# Minibinder design against a YecA family protein

The target is a YecA family protein from Spongiibacteraceae, or possibly one domain of it. Its binding site spans helices and loops and mixes nonpolar surface with charged side chains. All structures and binding effects here are computed predictions, not laboratory measurements.

Target sequence: MEFTHFDKEQEQSLRERLARLHSHEAVLSYPQLQGFLFALACSPETIRPSEWFDLIWLNDEPQFDNEQEARSFYRQVVALSEHIADMARQRRFLPFSARYSELWQQELSQWCEGLLMGHHYLEDLWMIAIDDLNDQTVIENVDTALSLASTFADVINAQQLSFEEGMELTDDHLPEAYDLFWKVLGTYASVARLWAEGAWDFDAEQLFLALEPVGHEEACPCGSGEVFSKCCLH

Starting binder, 79 residues: SKTPRQIFVEKLSEVAMSDDPKETLKRHIREFKKAFEENGASTEVIDRLLEFVDEYYVTLDQAALILMYLIGQLDKILQ

Predicted complex (target, then binder):
Amino acid sequence: MEFTHFDKEQEQSLRERLARLHSHEAVLSYPQLQGFLFALACSPETIRPSEWFDLIWLNDEPQFDNEQEARSFYRQVVALSEHIADMARQRRFLPFSARYSELWQQELSQWCEGLLMGHHYLEDLWMIAIDDLNDQTVIENVDTALSLASTFADVINAQQLSFEEGMELTDDHLPEAYDLFWKVLGTYASVARLWAEGAWDFDAEQLFLALEPVGHEEACPCGSGEVFSKCCLH
Amino acid sequence: SKTPRQIFVEKLSEVAMSDDPKETLKRHIREFKKAFEENGASTEVIDRLLEFVDEYYVTLDQAALILMYLIGQLDKILQ
């Protein structure tokens, strides 16, 4: 890929560009974009950026000052998508802390909206993969991930619905629901691996060739510019 | 009673949510080592995997590959 990393400077630049565009309802918010790109990173089959990029516009594509600005924005979004895929491989599914906090409940809501949008775009592919796998545990965990994404996308609505159904979802239940969400996202992020031909039939030589080590003193794959052992490895 | 895929989903999910994913994965590998020993199978590859997990960062891809390998091999041994 031409975009090899996504560091803090690139993140801030993209956040600022998205904030300006989002204030005119032209594009997803930054948390919505993160969730959308996470769904694409977990796609049962790889989807090229040219196939999904225009889905980020809420309306018509905005006018950029010039072609170079438009291409720069496209490259930033692709760089973010690669970063999110790398984080997912490291079990960093959510850009939030491992413990639930109401401090970022709105950002989590937007992230989940993005995830559901990306998943809906891939719905036919998911149906094929799930049907071929034909595994009840995979089906249940993927369904649970989507149900919890719907819950966190609109907690107030989910609580109202739970009350009407006699299964009261209170604020006290949210930390446990969030812990479960992280767990079932592990399955969601793994479907492509499970569905790949030959996933279970390989020998030790093939295994060790595929493991490709990342040294503790190498640059962190998250793109922070920090040493891996002092950034994401802990 | 559990299928290989059910075992994989359960164990990978435990690693994915663990506060100490390296130690969680090593615990799983040690459980496979015990099962291999009980069935008279070589544990040389398993010892190499424990050394790998000790020395290197463990991504979700790496944990998944290790678990798929061990589950698949144990399934062959038990047949």
């Amino acid at each position: 890929m031409e975009f090899t990393h996504f560091d803090k400077e690139q993140e801030q630049s993209l956040r600022e560009r998205l904030a300006r565009l989002h204030s005119h309802e032209a594009v997803l918010s930054y948390p919505q974009l993160q969730g959308f790109l996470f769904a694409l990173a977990c796609s049962p089959e790889t989807i090229r950026p040219s196939e999904w990029f225009d889905l980020i516009w809420l309306n018509d594509e905005p006018q950029f000052d010039n072609e170079q600005e438009a291409r720069s924005f496209y490259r930033q979004v692709v760089a973010l998508s690669e970063h999110i895929a790398d984080m997912a491989r490291q079990r960093r599914f959510l850009p939030f802390s491992a413990r639930y906090s109401e401090l970022w409940q709105q950002e989590l809501s937007q992230w989940c909206e993005g995830l559901l949008m990306g998943h809906h775009y891939l719905e036919d592919l998911w149906m094929i993969a799930i049907d071929d796998l034909n595994d009840q545990t995979v089906i249940e965990n993927v369904d649970t991930a989507l149900s919890l994404a719907s819950t966190f996308a609109d907690v107030i609505n989910a609580q109202q619905l739970s009350f009407e159904e006699g299964m009261e979802l209170t604020d006290d239940h949210l930390p446990e629901a969030y812990d479960l969400f992280w767990k079932v996202l592990g399955t969601y992020a793994s479907v492509a691996r499970l569905w790949a031909e030959g996933a279970w039939d390989f020998d030790a030589e093939q295994l060790f060739l595929a493991l490709e080590p990342v040294g503790h003193e190498e640059a962190c794959p998250c793109g922070s510019g920090e040493v891996f052992s002092k950034c994401c490895l802990h | 009673s559990k299928t290989p895929r059910q075992i994989f989903v359960e164990k990978l999910s435990e690693v994915a949510m663990s506060d100490d994913p390296k130690e969680t994965l090593k615990r799983h590998i040690r459980e496979f080592k015990k099962a291999f020993e009980e069935n008279g199978a070589s544990t040389e590859v398993i010892d190499r995997l424990l050394e790998f997990v000790d020395e290197y960062y463990v991504t979700l891809d790496q944990a998944a590959l290790i678990l798929m390998y061990l589950i698949g091999q144990l399934d062959k041994i038990l047949q």

At the start, binder helix 1 lies against target Leu133, Thr137, Leu194 and Trp200, and helix 3 covers target Ala204, Leu207, Phe208 and Leu211. Helix 4 runs from target Arg89 and Arg193 to the loop carrying Trp200 and Phe202. Each step makes one or more swaps in the current lead, the best binder so far.

1. With A16N/M17Y, predicted binding weakens. Binder Ala16 rests on target Phe93, and binder Met17 on target Asp179, Trp182 and Lys183, but neither replacement keeps a steady contact. The pose shifts, and binder Arg5 loses its hydrogen bond to the backbone of target Leu133. The new side chains may fit this patch poorly, though their effects cannot be separated. The starting design remains the current lead.

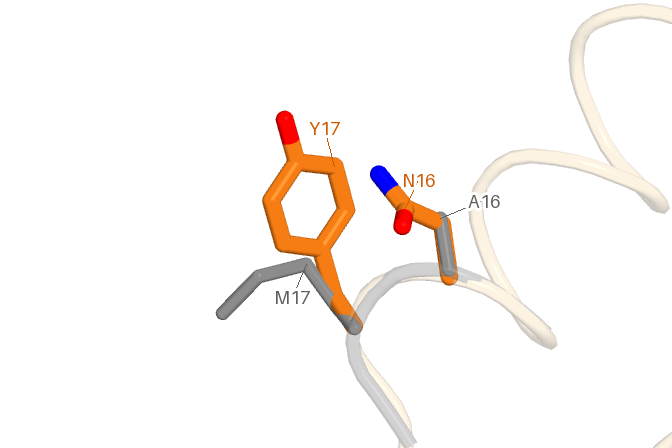
A16N/M17Y with the old binder laid onto the new pose, old side chains gray and new ones orange; target residues, blue in close-ups, are too distant to appear here. The close-ups each come from a single predicted structure, whose polar contacts are dashed; the text goes by what most predictions agree on, which may be fewer bonds.

2. With V58Q/A64W, the binder likely ranks far below the current lead. Binder Val58, in a loop, has no steady target contact, while Ala64 on helix 4 just grazes target Arg193. The variant cannot be placed reliably, so the cause is uncertain, but tryptophan may need more room than the alanine site offers. Both swaps are dropped.

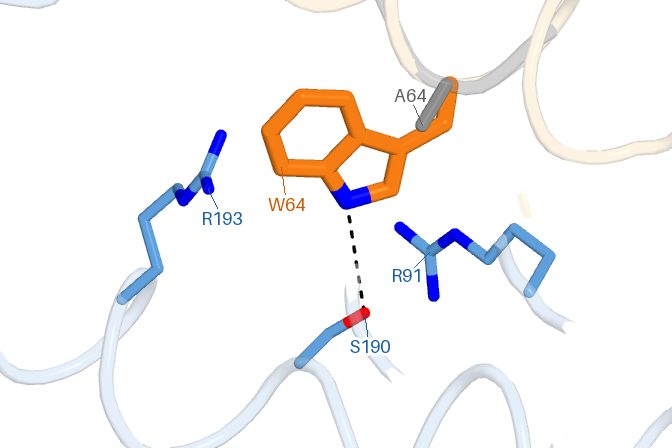
A64W beside target Arg91, Ser190 and Arg193.

3. Next to the current lead, the F8N variant is predicted to bind the target worse. On binder helix 1, Phe8 sits against target Leu194 and Trp200, whereas Asn8 reaches only Trp200. Binder Val9 and Leu12 pick up contact with that leucine, but a small polar amide seems a poor substitute for a ring on this greasy surface. Phe8 stays.

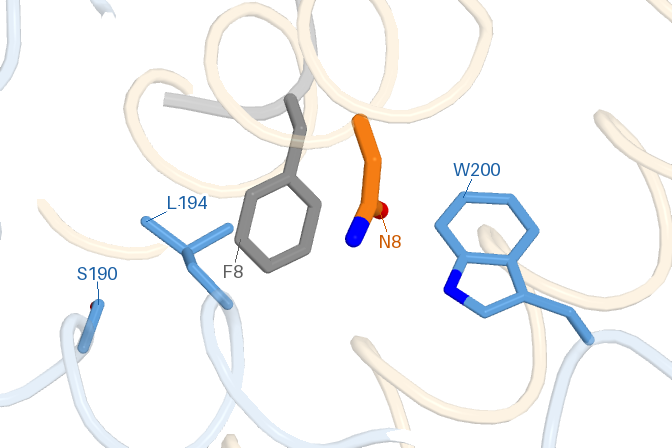
F8N with target Ser190, Leu194 and Trp200.

4. Consider M17F, which tends to worsen binding in the predictions. Binder Met17 lies along target Asp179, Trp182 and Lys183, and the variant yields no dependable pose for comparison. Together with step 1, this suggests that a rigid aromatic ring suits the spot less well than a flexible chain. The swap is discarded.

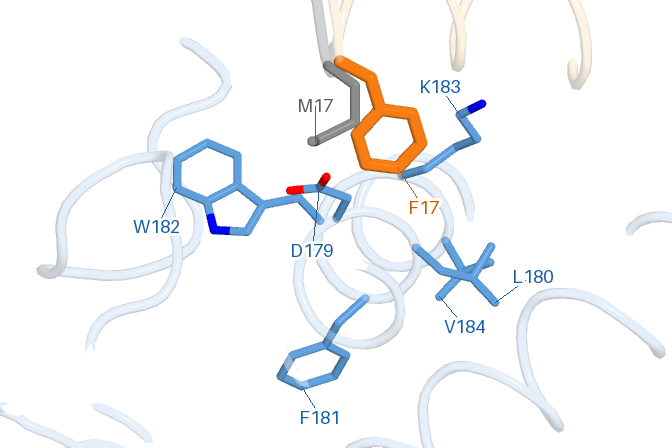
M17F laid onto the earlier design's pose, near target Asp179, Trp182 and Lys183.

5. Here's what V9I/M68Q does to this binder: it raises predicted affinity. On helix 1, Val9 touches target Thr137 and Thr187, while the larger Ile9 meets target Leu133, Asp135 and Leu194. On helix 4, Gln68 keeps methionine's contacts with target Trp200 and Phe202 but loses Ala199. Fuller nonpolar packing at position 9 or a polar tip at position 68 could each help. Both swaps enter the current lead.

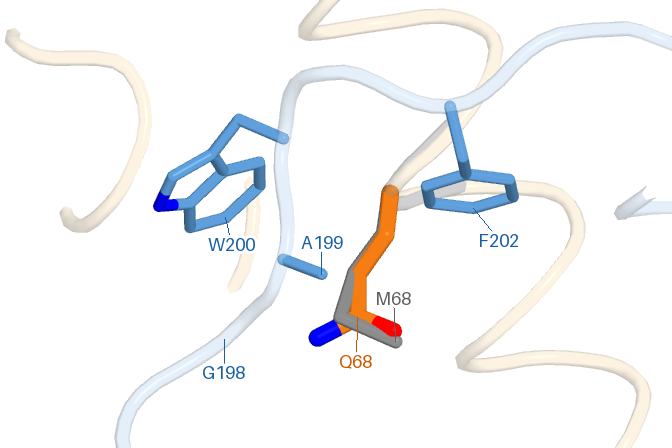
M68Q by target Ala199, Trp200 and Phe202, with the old binder laid onto the new pose.

6. Judged against the current lead, A16E confers improved binding in the model. Binder Ala16 touches target Gly186 and hydrogen-bonds through its backbone to target Arg91. Glu16 instead lies against that arginine and forms a salt bridge with it, a charge pairing that plausibly explains the gain. The pose also shifts, adding a hydrogen bond from binder Thr3 to target Asp135. Glu16 is carried forward.

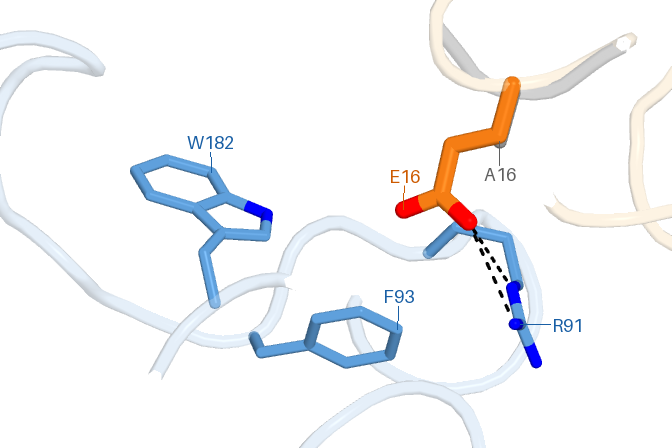
A16E by target Arg91, Phe93 and Trp182, with the old binder laid onto the new pose.

7. With Q68M, predicted binding weakens sharply. In the current lead's shifted pose, binder Gln68 hydrogen-bonds to target Arg193 and the backbone of target Ala199, besides touching Trp200 and Phe202. Methionine keeps only the aromatic contacts. This lone swap shows that glutamine matters in this setting, probably because its amide can both donate and accept hydrogen bonds. Gln68 stays.

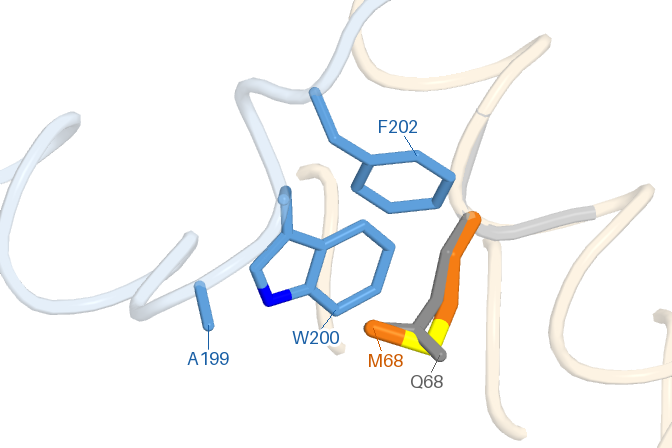
Q68M by target Ala199, Trp200 and Phe202, with the old binder laid onto the new pose.

8. With E16A/A35V, the binder likely ranks far below the current lead. Binder Ala16 trades the salt bridge to target Arg91 for a backbone hydrogen bond, and the pose moves. Position 35, on binder helix 2, has no steady target contact as either alanine or valine. The lost charge pair is the likelier cause, although Val35 could disturb the binder's own fold. Neither swap is kept.

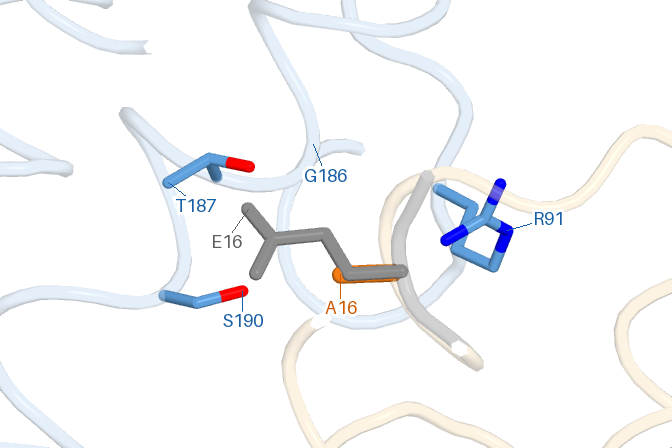
E16A by target Arg91 and Gly186, with the old binder laid onto the new pose.

9. Next to the current lead, the E16A/Q68R variant is expected to bind about equally well. The salt bridge to target Arg91 disappears again and the pose shifts. Binder Arg68 replaces glutamine's hydrogen bonds with ones to the backbone of target Ala196 and Gly198, while still lying against Trp200 and Phe202. Arginine is a good donor to backbone carbonyls and may offset the loss of binder Glu16, but it is not tested alone. The current lead is unchanged.

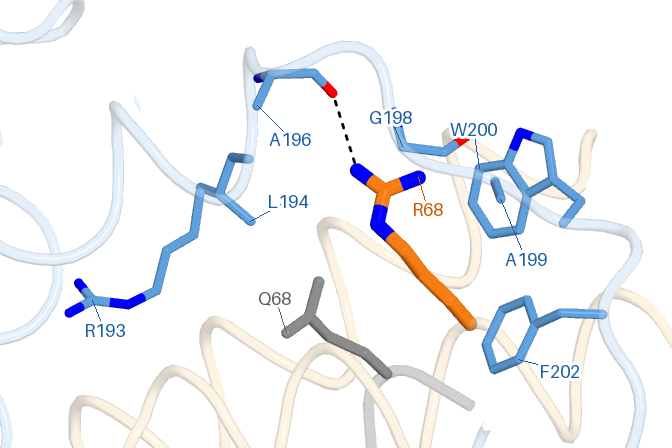
Q68R among target Ala196, Gly198, Trp200 and Phe202.

10. Consider Q6H/L60I, which tends to leave predicted binding alone. On binder helix 1, His6 hydrogen-bonds to target Thr137 as Gln6 does. On helix 4, Ile60 touches target Gln90 and Arg91 as Leu60 does. Each replacement apparently does the same job as the original, and neither is adopted.

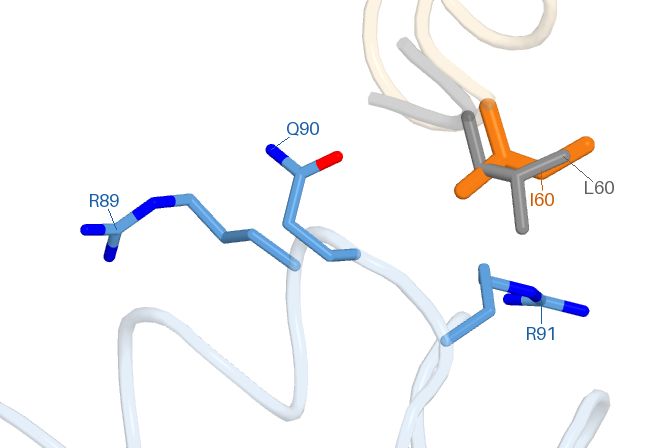
L60I beside target Arg89, Gln90 and Arg91.

11. Here's what L49D/D61N/Q62E does to this binder: it greatly lowers computed affinity. In the current lead, Leu49 on helix 3 nestles against target Leu207 and Phe208. On helix 4, Asp61 forms a salt bridge with target Arg193, and Gln62 hydrogen-bonds to the backbone of target Glu212. The variant has no trustworthy pose, and any of its swaps could be responsible: Asp49 brings charge to a nonpolar patch, Asn61 removes a paired charge, and Glu62 lacks a side-chain donor. All are dropped.

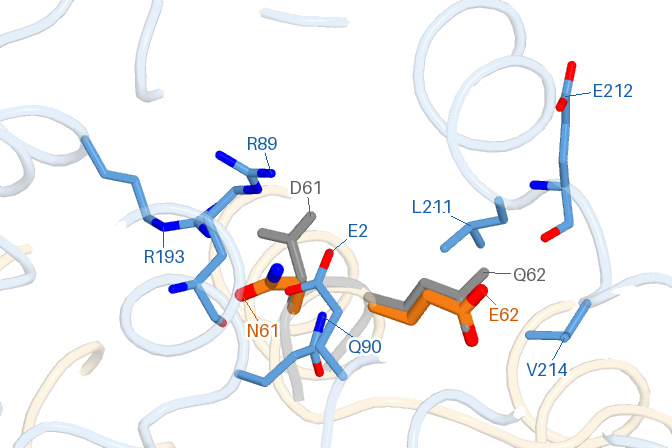
D61N/Q62E laid onto the earlier design's pose, near target Arg89, Arg193, Leu211 and Glu212.

12. Judged against the current lead, M17Q/D47E/Y56R confers improved predicted binding. Binder Met17 by now only brushes target Trp182 and Lys183, and Gln17 brushes just the lysine. Position 47 on helix 3 has no steady contact either way, and the binder's loop residue Arg56 gives up tyrosine's contact with target Pro213. These local changes do not explain the gain. Elsewhere, binder Gln62 adds a hydrogen bond to the backbone of target Leu211, and binder Leu65 settles onto target Ala210 and Leu211, which may help. All three swaps join the current lead.

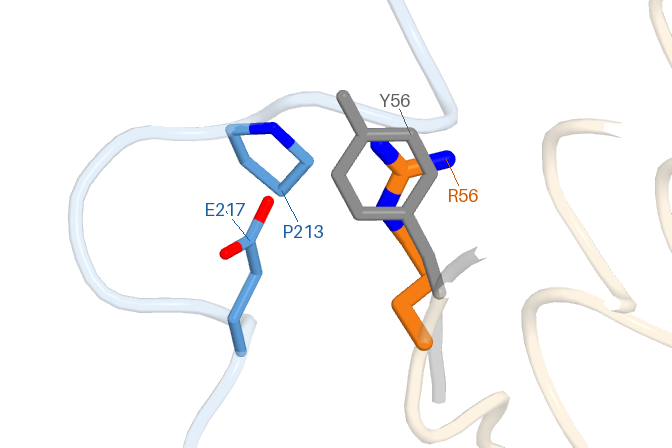
Y56R with target Pro213 and Glu217.

13. With I9V/E16A/Q68M, modelled binding weakens greatly. Binder Ile9 contacts target Thr137 and Leu194, whereas Val9 scarcely reaches the leucine. Binder Ala16 loses the salt bridge to target Arg91, Met68 loses the hydrogen bonds to target Arg193 and Ala199, and the pose shifts. The result agrees with steps 7 and 8, though each swap's share is unknown. The current lead stands.

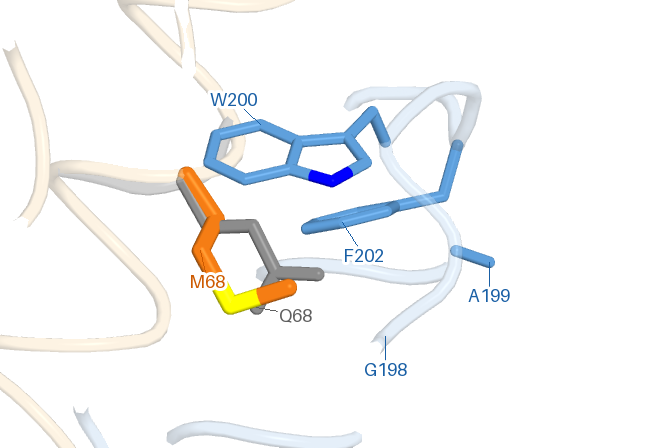
Q68M by target Gly198, Ala199, Trp200 and Phe202, with the old binder laid onto the new pose.

14. With F8V/F52Y, the binder likely ranks far below the current lead. Binder Phe8 presses on target Arg193, Leu194 and Trp200, and Phe52 on helix 3 covers target Leu211. The variant's placement is too uncertain to read. Valine may underfill the position 8 site, as asparagine seems to in step 3, and tyrosine's hydroxyl may be costly to bury. Both phenylalanines stay.

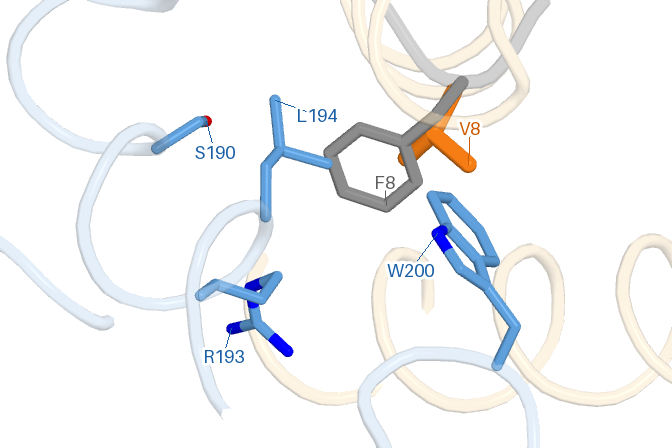
F8V laid onto the earlier design's pose, near target Arg193, Leu194 and Trp200.

15. Next to the current lead, the P4D variant is predicted to bind about as well. At the start of binder helix 1, both proline and aspartate touch target Trp200, which suggests a tolerant position. Binder Arg5 loses its hydrogen bond to the backbone of target Leu133 without an evident net cost. Pro4 is retained.

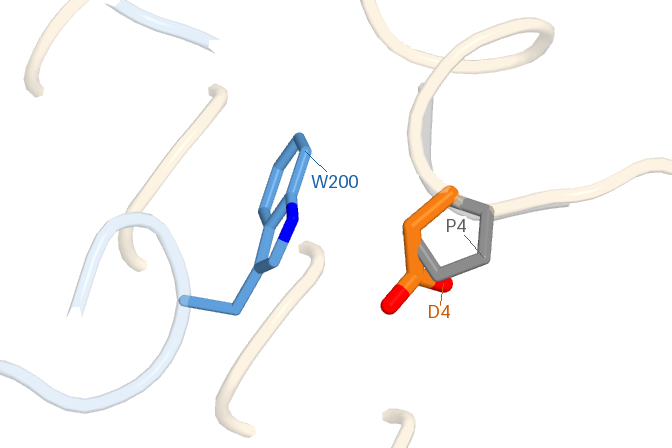
P4D beside target Trp200.

The best design is the one from step 12. It carries V9I/A16E/M17Q/D47E/Y56R/M68Q and is predicted to bind far better than the starting design, with a confidently modelled interface.

Final binder: SKTPRQIFIEKLSEVEQSDDPKETLKRHIREFKKAFEENGASTEVIERLLEFVDERYVTLDQAALILQYLIGQLDKILQ

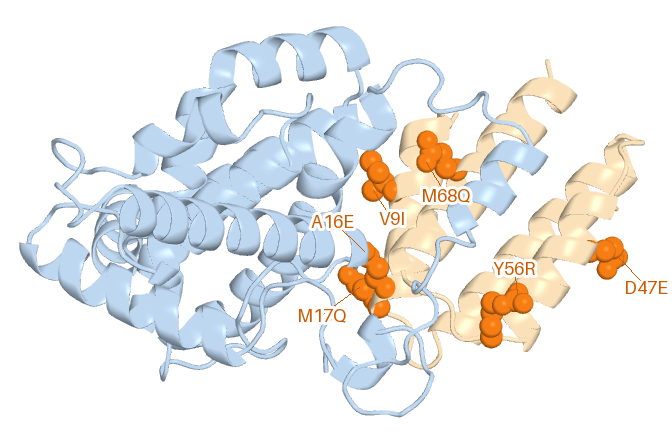
The final complex, with the target pale blue, the binder pale orange and side chains that differ from the start as orange spheres.

The predictions favor nonpolar packing supported by well-placed polar groups. The clearest gains come from binder Glu16, paired with target Arg91, and binder Gln68, hydrogen-bonded to target Arg193 and the Ala199 backbone. Arginine may also serve at position 68. On helix 1, they favor Phe8 against target Leu194 and Trp200, with Ile9 a plausible but unisolated contributor.

The best design also keeps binder Leu49, Phe52, Leu65, Ile66 and Tyr69 over the patch formed by target Phe202, Leu207, Phe208 and Leu211. Binder Asp61 pairs with target Arg193, and binder Gln62 bonds to the target backbone. None of these is tested singly. Binder positions 4, 6 and 60 tolerate the swaps tried.

The predictions disfavor small residues at binder position 8, aromatic rings at 17 and methionine at 68. Less certainly, because the swaps come in groups, they also disfavor bulk at 64, acidic residues at 49 or 62, a hydroxyl at 52 and loss of the charge at 61.